# Design review: a nanobody against a TfoX N-terminal domain protein

The target was a bacterial TfoX N-terminal domain-containing protein. All structures and binding effects described here were computed, and none was tested experimentally.

Target sequence: MSASPEFVEYIKELFGSSLGALKGSKFFGGFAFKSGSKQFAMIMDNTLYFCVNDKTRPKYEALGMESFSYATQKRRVNVKKYYSAPEDLFEDNEKLIAWAKEAIESAYTGVERVA

Starting nanobody: ELQLVESGGGLVQAGGSLTVSCAASGFTFRIYQMHWSRQAPGKERELVATIIVAGITDYADTVKGRFTISRDNAKNTLYLQMNSLKPEDTAMYYCARRDVGYGNRYYWGQGTQVTVSG

In silico complex, binder last:
Amino acid sequence: MSASPEFVEYIKELFGSSLGALKGSKFFGGFAFKSGSKQFAMIMDNTLYFCVNDKTRPKYEALGMESFSYATQKRRVNVKKYYSAPEDLFEDNEKLIAWAKEAIESAYTGVERVA
Amino acid sequence: ELQLVESGGGLVQAGGSLTVSCAASGFTFRIYQMHWSRQAPGKERELVATIIVAGITDYADTVKGRFTISRDNAKNTLYLQMNSLKPEDTAMYYCARRDVGYGNRYYWGQGTQVTVSG
């Protein structure tokens, strides 16, 4: 499992109530966070990823953050709509919440999830 | 200033036990993924154990069941308890902080030598 229950609870505690009502669910060895109908964050390989769009992605890249990726037998696939969160957010809850709210906005302005 | 200082290495008989420690300073210890790695003479450095926030651990197959990684966030200290030591565990043991950016950047300590005889 790439999202331990302990790490999921840690992230839930950091988000607290500041993001409104959130839903969470397991997803292919990871954990997904939703706001309303949109997934805005996920935990994969015990790493927090936030949803990005074309407006917000450059900020992540400028900090050296990388997209979520996985290997197939042929090549490595990059999932450009999810980038890892820098660790320093975990020591600054106000900033973490701001980045999470931005991720929620990106999820609602980006590609619609398939039902 | 980021510092990682390993200690507690030494000479131990095969089958014995040893704990090595890593004192961390200059960063918020509790939020980073930490590693123990080792390098035997003439060999490449290899990952031994990993601990992330909330205490989740993972181990190399060669040490599972014998080694335990732990952290004390109040003391900013990382530990590796090594039991049932074998001569092939002889190596320089390094503490490391792993950052997720820039292709998984690592910050290393100076290492502490563990020598297993017999």
């Amino acid at each position: 499992m790439s999202a331990s229950p302990e790490f999921v609870e840690y992230i839930k505690e950091l988000f607290g109530s500041s993001l409104g009502a959130l839903k969470g669910s397991k997803f292919f060895g990871g954990f997904a966070f939703k706001s309303g109908s949109k997934q805005f964050a996920m935990i994969m390989d015990n790493t927090l990823y936030f949803c990005v769009n074309d407006k917000t992605r450059p900020k992540y890249e400028a900090l050296g953050m990388e997209s979520f990726s996985y290997a197939t037998q042929k090549r490595r696939v990059n999932v450009k709509k999810y980038y890892s969160a820098p660790e320093d957010l975990f020591e600054d809850n106000e900033k973490l919440i701001a980045w999470a709210k931005e991720a929620i906005e990106s999820a609602y302005t980006g590609v619609e999830r398939v039902a | 200033e980021l510092q990682l200082v390993e200690s507690g290495g030494g000479l131990v008989q095969a089958g014995g036990s040893l704990t090595v420690s890593c004192a961390a300073s200059g960063f918020t210890f509790r939020i980073y993924q930490m590693h123990w790695s080792r390098q035997a003479p003439g060999k490449e450095r290899e990952l031994v154990a990993t601990i992330i926030v909330a205490g989740i651990t993972d181990y190399a197959d060669t040490v599972k069941g014998r080694f335990t990684i732990s952290r004390d966030n109040a003391k900013n200290t990382l530990y590796l308890q090594m039991n049932s030591l074998k001569p092939e565990d002889t190596a320089m043991y390094y503490c490391a902080r792993r950052d997720v950016g820039y292709g998984n950047r690592y910050y290393w300590g100076q290492g502490t030598q563990v020598t297993v005889s017999g």

Numbering runs sequentially along each chain, without an antibody scheme. Residues belong to the binder unless marked as the target's.

The starting design sat on the target with all three binding loops, or CDRs. In CDR1, Thr28, Ile31 and Tyr32 lay against a helical patch comprising target Glu87, Phe90 and Glu91. In CDR2, Val53, Ala54 and Ile56 covered the target's N-terminal helix around Glu6, Phe7 and Tyr10, while Ile52 met target Asn46. CDR3 made backbone hydrogen bonds to target Gly64, Glu66 and Glu87, and held Asp99 near the like charge of that last glutamate.

## The CDR2 edge

The model suggested that Gly55→Asn with Asp58→Glu may render the binder more potent than the starting design. Position 55 had no lasting target contact before or after. Glu58 gained a hydrogen bond to target Asn46, plausibly through its extra methylene of reach, although neither mutation was tested alone. This variant became the parent, the best design so far and the base for further mutations.

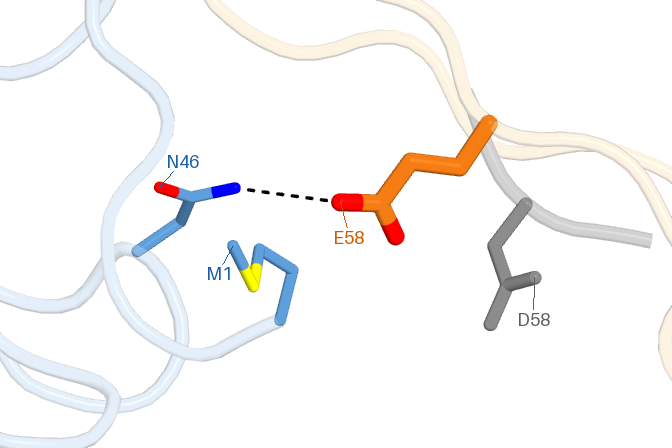
Asp58→Glu beside target Met1 and Asn46, with the old side chain gray, the new one orange and target residues blue. Only one of the repeated predictions is pictured each time, with dashes for its possible hydrogen bonds; the discussion ignores those that don't recur across predictions.

## CDR1 and CDR3 around the acidic patch

The next variant carried Ile31→Gly and Val100→Thr; predicted affinity fell far below the parent's. Ile31 had rested against target Glu87, Phe90 and Glu91, and Val100 against target Thr47, Met65, Ser84 and Glu87. The variant could not be placed reliably. Both mutations removed nonpolar surface, but their separate effects were unresolved.

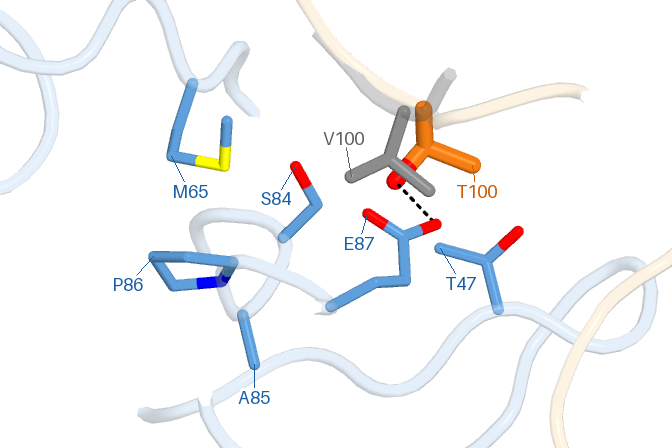
Val100→Thr among target Thr47, Met65, Ser84 and Glu87.

Arg30→His, Asp99→Lys and Gly103→Tyr together were predicted to be highly unfavorable for binding. Arg30 had only grazed target Phe90 and Glu91, while the Gly103 backbone bonded to target Glu66. Lys99 might have relieved repulsion from target Glu87, yet no dependable pose emerged. One possibility is that tyrosine disturbed a loop shape that glycine allowed.

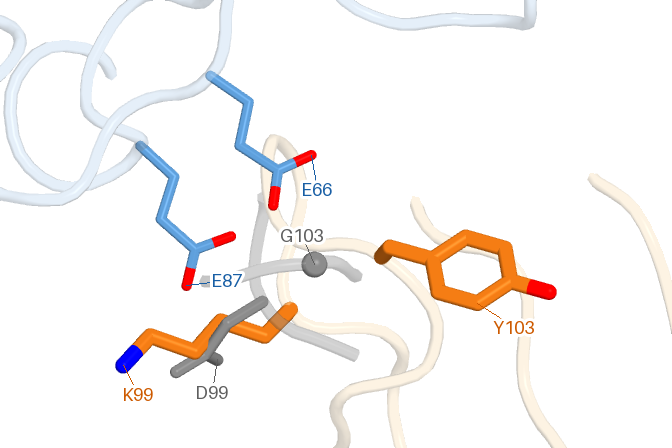
Gly103→Tyr and Asp99→Lys near target Glu66 and Glu87.

Ala54→Gly with Tyr102→Arg made no appreciable difference to computed binding. Gly54 brushed target Tyr10, where alanine had made no steady contact. Tyr102 had packed and paired backbones with target Gly64; Arg102 instead bonded to the backbone of target Leu63, lay against target Met65 and formed a salt bridge with target Glu87. Gly101 gained a backbone bond to target Glu66, but Val100 lost packing against target Met65, Ser84 and Glu87. Gains and losses may have cancelled, and the parent was kept.

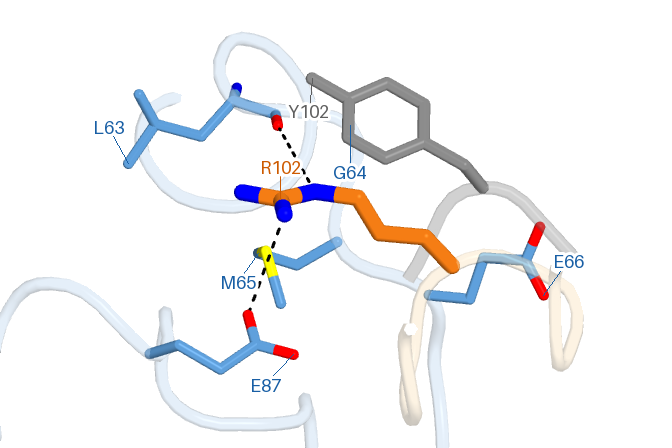
Tyr102→Arg with target Leu63, Gly64, Met65 and Glu87.

Ile31→Asp with Gly103→Arg left the nanobody a much weaker binder in the prediction. No trustworthy pose was found. Aspartate would put negative charge where Ile31 had touched target Glu87 and Glu91, and arginine could have disturbed the backbone bond from position 103 to target Glu66.

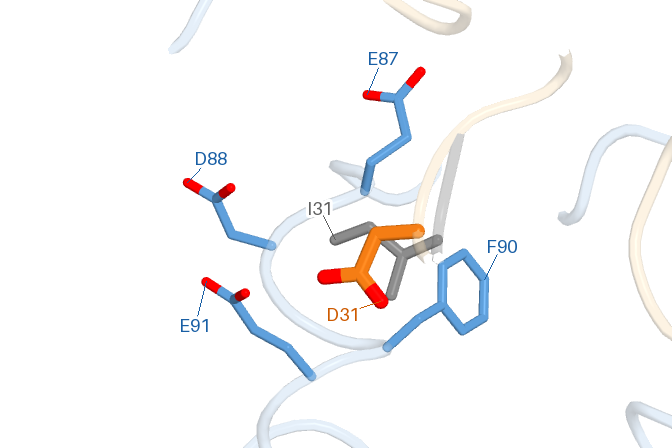
Ile31→Asp laid onto the parent's pose, near target Glu87, Asp88, Phe90 and Glu91.

## Packing across the three loops

Modelled binding by the Tyr32→Arg, Ile52→Leu and Gly101→His variant trailed that of the parent. Arg32 kept tyrosine's contact with target Glu87 and added a salt bridge, Leu52 still met target Phe7 and Asn46, and His101 settled against target Met65, which glycine had only skimmed. However, Val100 lost its packing with target Met65 and Ser84 and its backbone bond to target Glu87, which may have outweighed the additions.

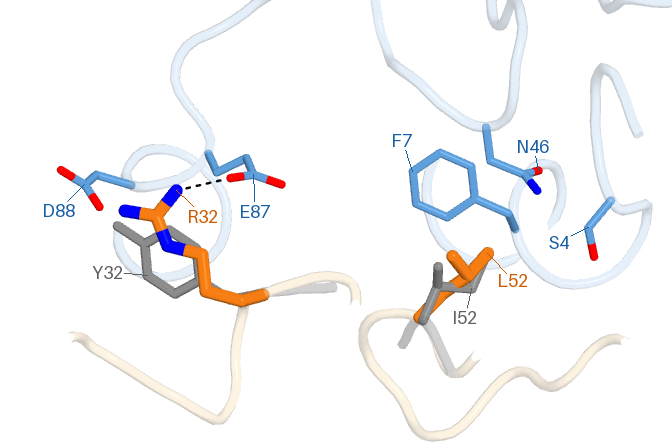
Ile52→Leu and Tyr32→Arg with target Phe7, Asn46 and Glu87.

Ile31→Asn with Asp99→Tyr may, by the calculation, render the binder far less potent. The pair removed a negative charge near target Glu87, but also put a polar amide where isoleucine had met target Phe90. With the variant's placement uncertain, contacts could not explain the loss.

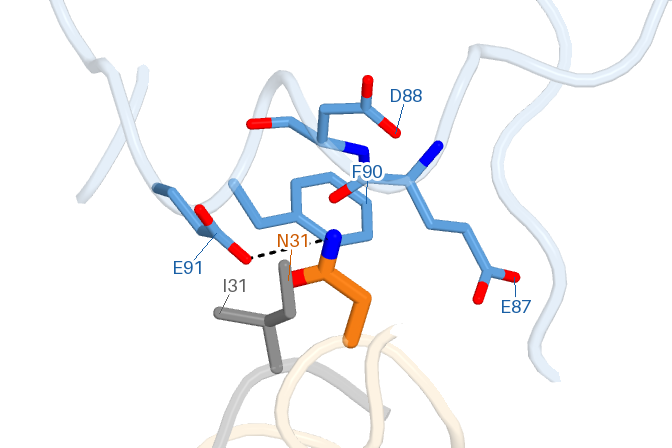
Ile31→Asn facing target Glu87, Asp88, Phe90 and Glu91.

With Val53→Tyr and Gly101→Glu, expected affinity dropped sharply relative to the parent. No convincing complex was obtained. Tyrosine may have been too large for valine's place against target Phe7 and Tyr10, while Glu101 would bring another acid toward an already acidic surface.

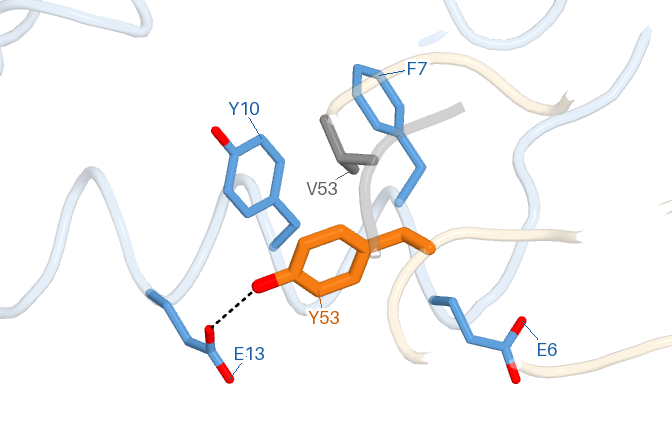
Val53→Tyr beside target Glu6, Phe7, Tyr10 and Glu13.

Val100→Tyr with Gly101→Lys was computed to be very unfavorable for binding. Val100 had fitted among several target residues, and Gly101 had lightly touched target Gly64 and Met65. Adjacent large side chains may have crowded this stretch, though there was no reliable pose to confirm it.

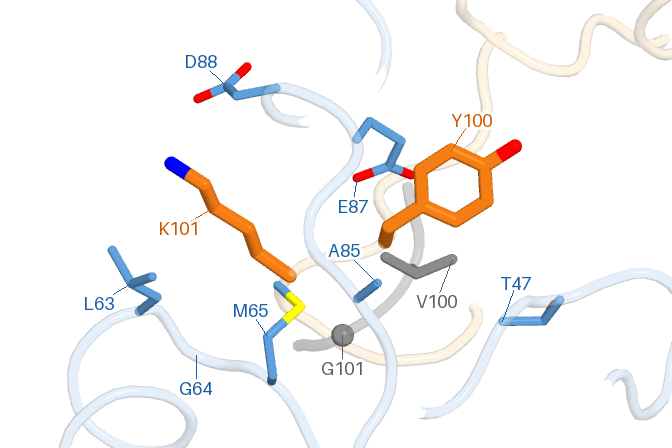
Val100→Tyr and Gly101→Lys laid onto the parent's pose, near target Thr47, Met65 and Glu87.

Ile31→Leu with Tyr102→Arg made predicted binding weaker. Leu31 kept target Glu91 but exchanged target Glu87 and Phe90 for Asp88. Arg102 repeated its earlier contacts, and Gly101 gained backbone bonds to target Glu66 and Ser84, while Val100 lost target Met65, Ser84 and its bond to Glu87. Since arginine had been tolerated alongside Gly54, leucine's different branching was a plausible, but unisolated, cause.

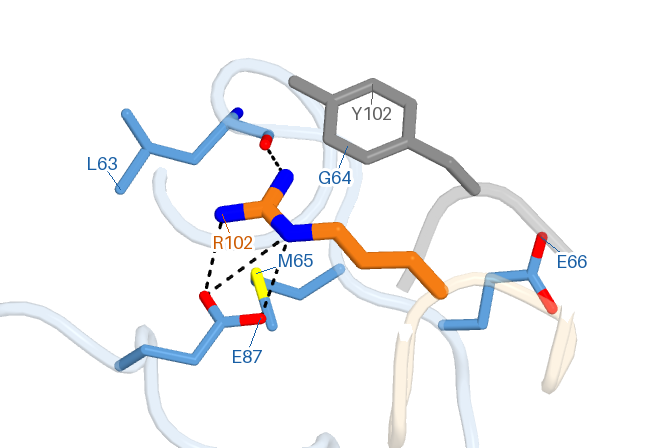
Tyr102→Arg alongside target Leu63, Met65, Glu66 and Glu87.

Tyr32→Val with Val53→Leu left a far weaker binder in the model. The mutations shrank the side chain against target Glu87 and lengthened the one against target Phe7 and Tyr10. The binding geometry was unresolved, but the result suggested that hydrophobic character alone was not enough at one or both sites.

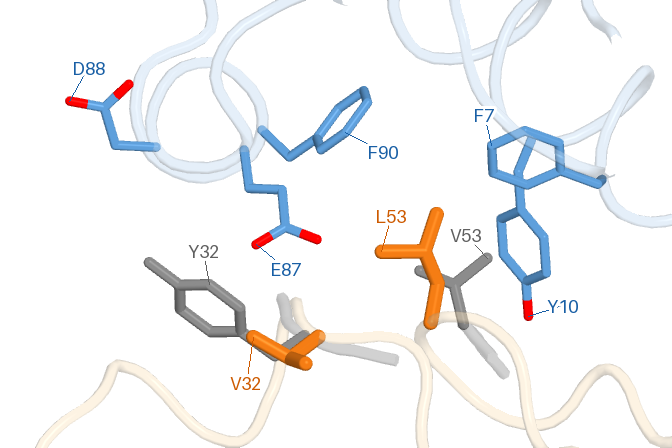
Val53→Leu and Tyr32→Val with target Phe7, Tyr10, Glu87 and Phe90.

## The target's Asp45–Asn46 loop and its neighbors

Predicted binding by the Glu58→Asp, Asp99→Phe and Gly101→Ser variant lagged far behind the parent's. Shortening Glu58 probably forfeited its bond to target Asn46, although no credible pose showed this. Removing the charge at position 99 had again coincided with a large loss, always in company with other mutations.

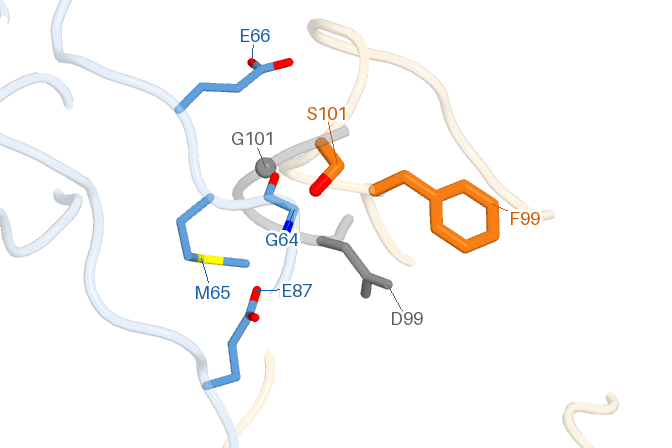
Gly101→Ser and Asp99→Phe laid onto the parent's pose, near target Gly64, Met65, Glu66 and Glu87.

Ile31→Leu, Arg98→Lys and Val100→Ile may together render the binder much less potent, according to the prediction. Arg98 had formed a salt bridge with target Asp45, and Ile31 and Val100 had both touched target Glu87. Each mutation preserved chemical class, yet the variant found no well-defined placement, suggesting that exact shape or reach mattered.

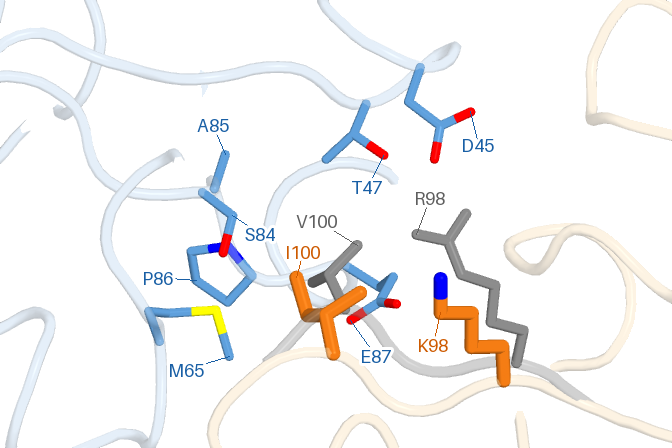
Val100→Ile and Arg98→Lys laid onto the parent's pose, near target Asp45, Thr47, Met65 and Glu87.

## CDR1 and the surface around target Phe90

For Arg30→Lys, Ile31→Pro and Ile52→Tyr, computed affinity decreased relative to the parent. The pose was again uncertain. Proline could have bent CDR1 beside target Phe90 and Glu91, and tyrosine could have overfilled the space Ile52 occupied by target Phe7 and Asn46.

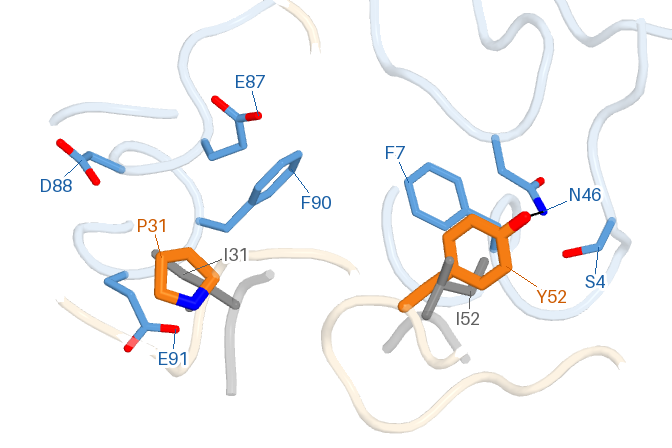
Ile31→Pro and Ile52→Tyr with target Phe7, Asn46, Phe90 and Glu91.

Ile31→Gly, Ala54→Gly and Tyr102→Arg together were predicted to be highly favorable for binding. Gly31 only skimmed the patch that isoleucine had covered, Gly54 brushed target Tyr10, and Val53 now reached target Phe90. Arg102 again engaged target Leu63, Met65 and Glu87, and Gly101 paired backbones with target Glu66. Val100 gained target Asp45 while losing target Met65, Ser84 and its bond to Glu87, so those losses were not necessarily harmful.

Only Gly31 distinguished this variant from the neutral Ala54→Gly and Tyr102→Arg pair, which tied the gain to it in this background. Removing the side chain may have let the rearranged interface settle more closely. Context mattered, since Gly31 had fared very poorly alongside Thr100. The variant became the parent.

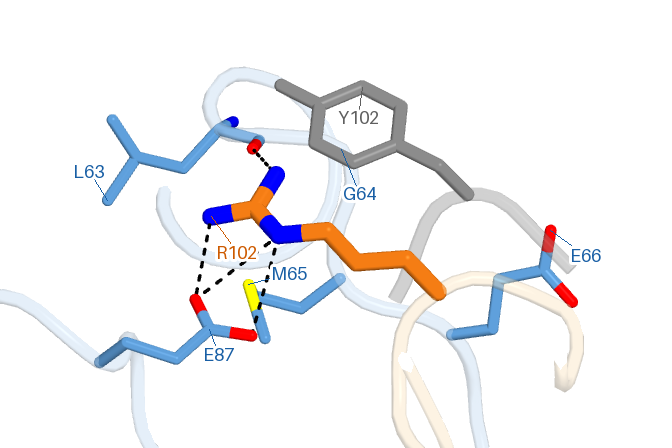
Tyr102→Arg near target Leu63, Gly64, Met65, Glu66 and Glu87.

Phe29→Arg, Gly31→Tyr and Glu58→His made modelled binding much weaker than the new parent's. Unlike Phe29, which had no steady target contact, Arg29 touched target Leu63 and bonded to its backbone. Tyr31 merely grazed target Glu87, His58 lost the bond to target Asn46, and Val53 left target Tyr10. Tyr32 gained target Thr47 and Phe90, and Arg102 added packing against target Glu87. These scattered changes suggested that the nanobody had shifted, and the parent was retained.

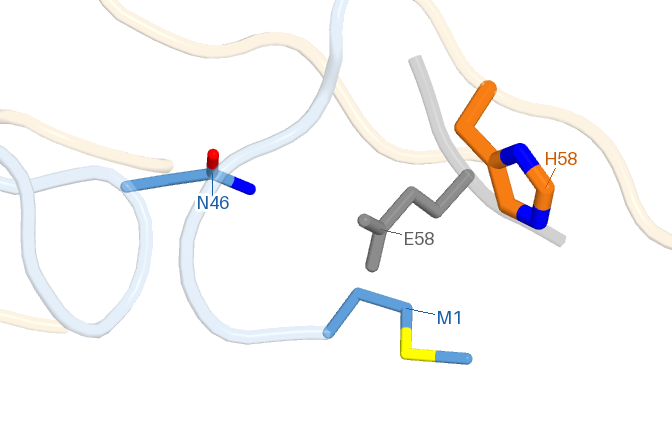
Glu58→His beside target Met1 and Asn46.

## The whole interface

The best design carried Ile31→Gly, Ala54→Gly, Gly55→Asn, Asp58→Glu and Tyr102→Arg. It was predicted to bind far better than the start, with moderate confidence in its interface.

Final nanobody: ELQLVESGGGLVQAGGSLTVSCAASGFTFRGYQMHWSRQAPGKERELVATIIVGNITEYADTVKGRFTISRDNAKNTLYLQMNSLKPEDTAMYYCARRDVGRGNRYYWGQGTQVTVSG

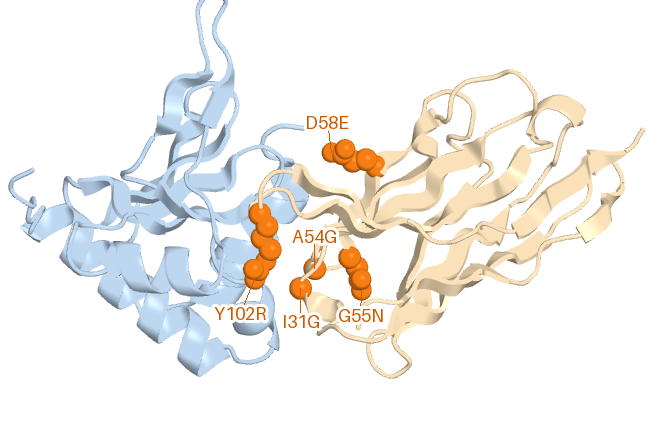
The final complex, with the target pale blue, the binder pale orange and side chains that differ from the start as orange spheres.

The predictions favored compact hydrophobic side chains in CDR2: Ile52, Val53 and Ile56 around target Phe7, with Val53 also meeting target Tyr10 and Phe90. Arginines met the surrounding acids, Arg30 at target Glu91, Arg98 at target Asp45 and Arg102 at target Glu87, against which Tyr32 also lay. Thr28 and Glu58 supplied hydrogen bonds to target Asp88 and Asn46, respectively.

They also favored small residues: valine at 100 against target Asp45 and Thr47, glycine at 101 for backbone bonding, and glycine at 31 when combined with Gly54 and Arg102. Variants that enlarged positions 53, 100, 101 or 103, or replaced Asp99, all lost predicted affinity, though none of those mutations was tested alone. The predictions thus argued against adding bulk there, and against adding positive charge merely because the target surface is acidic.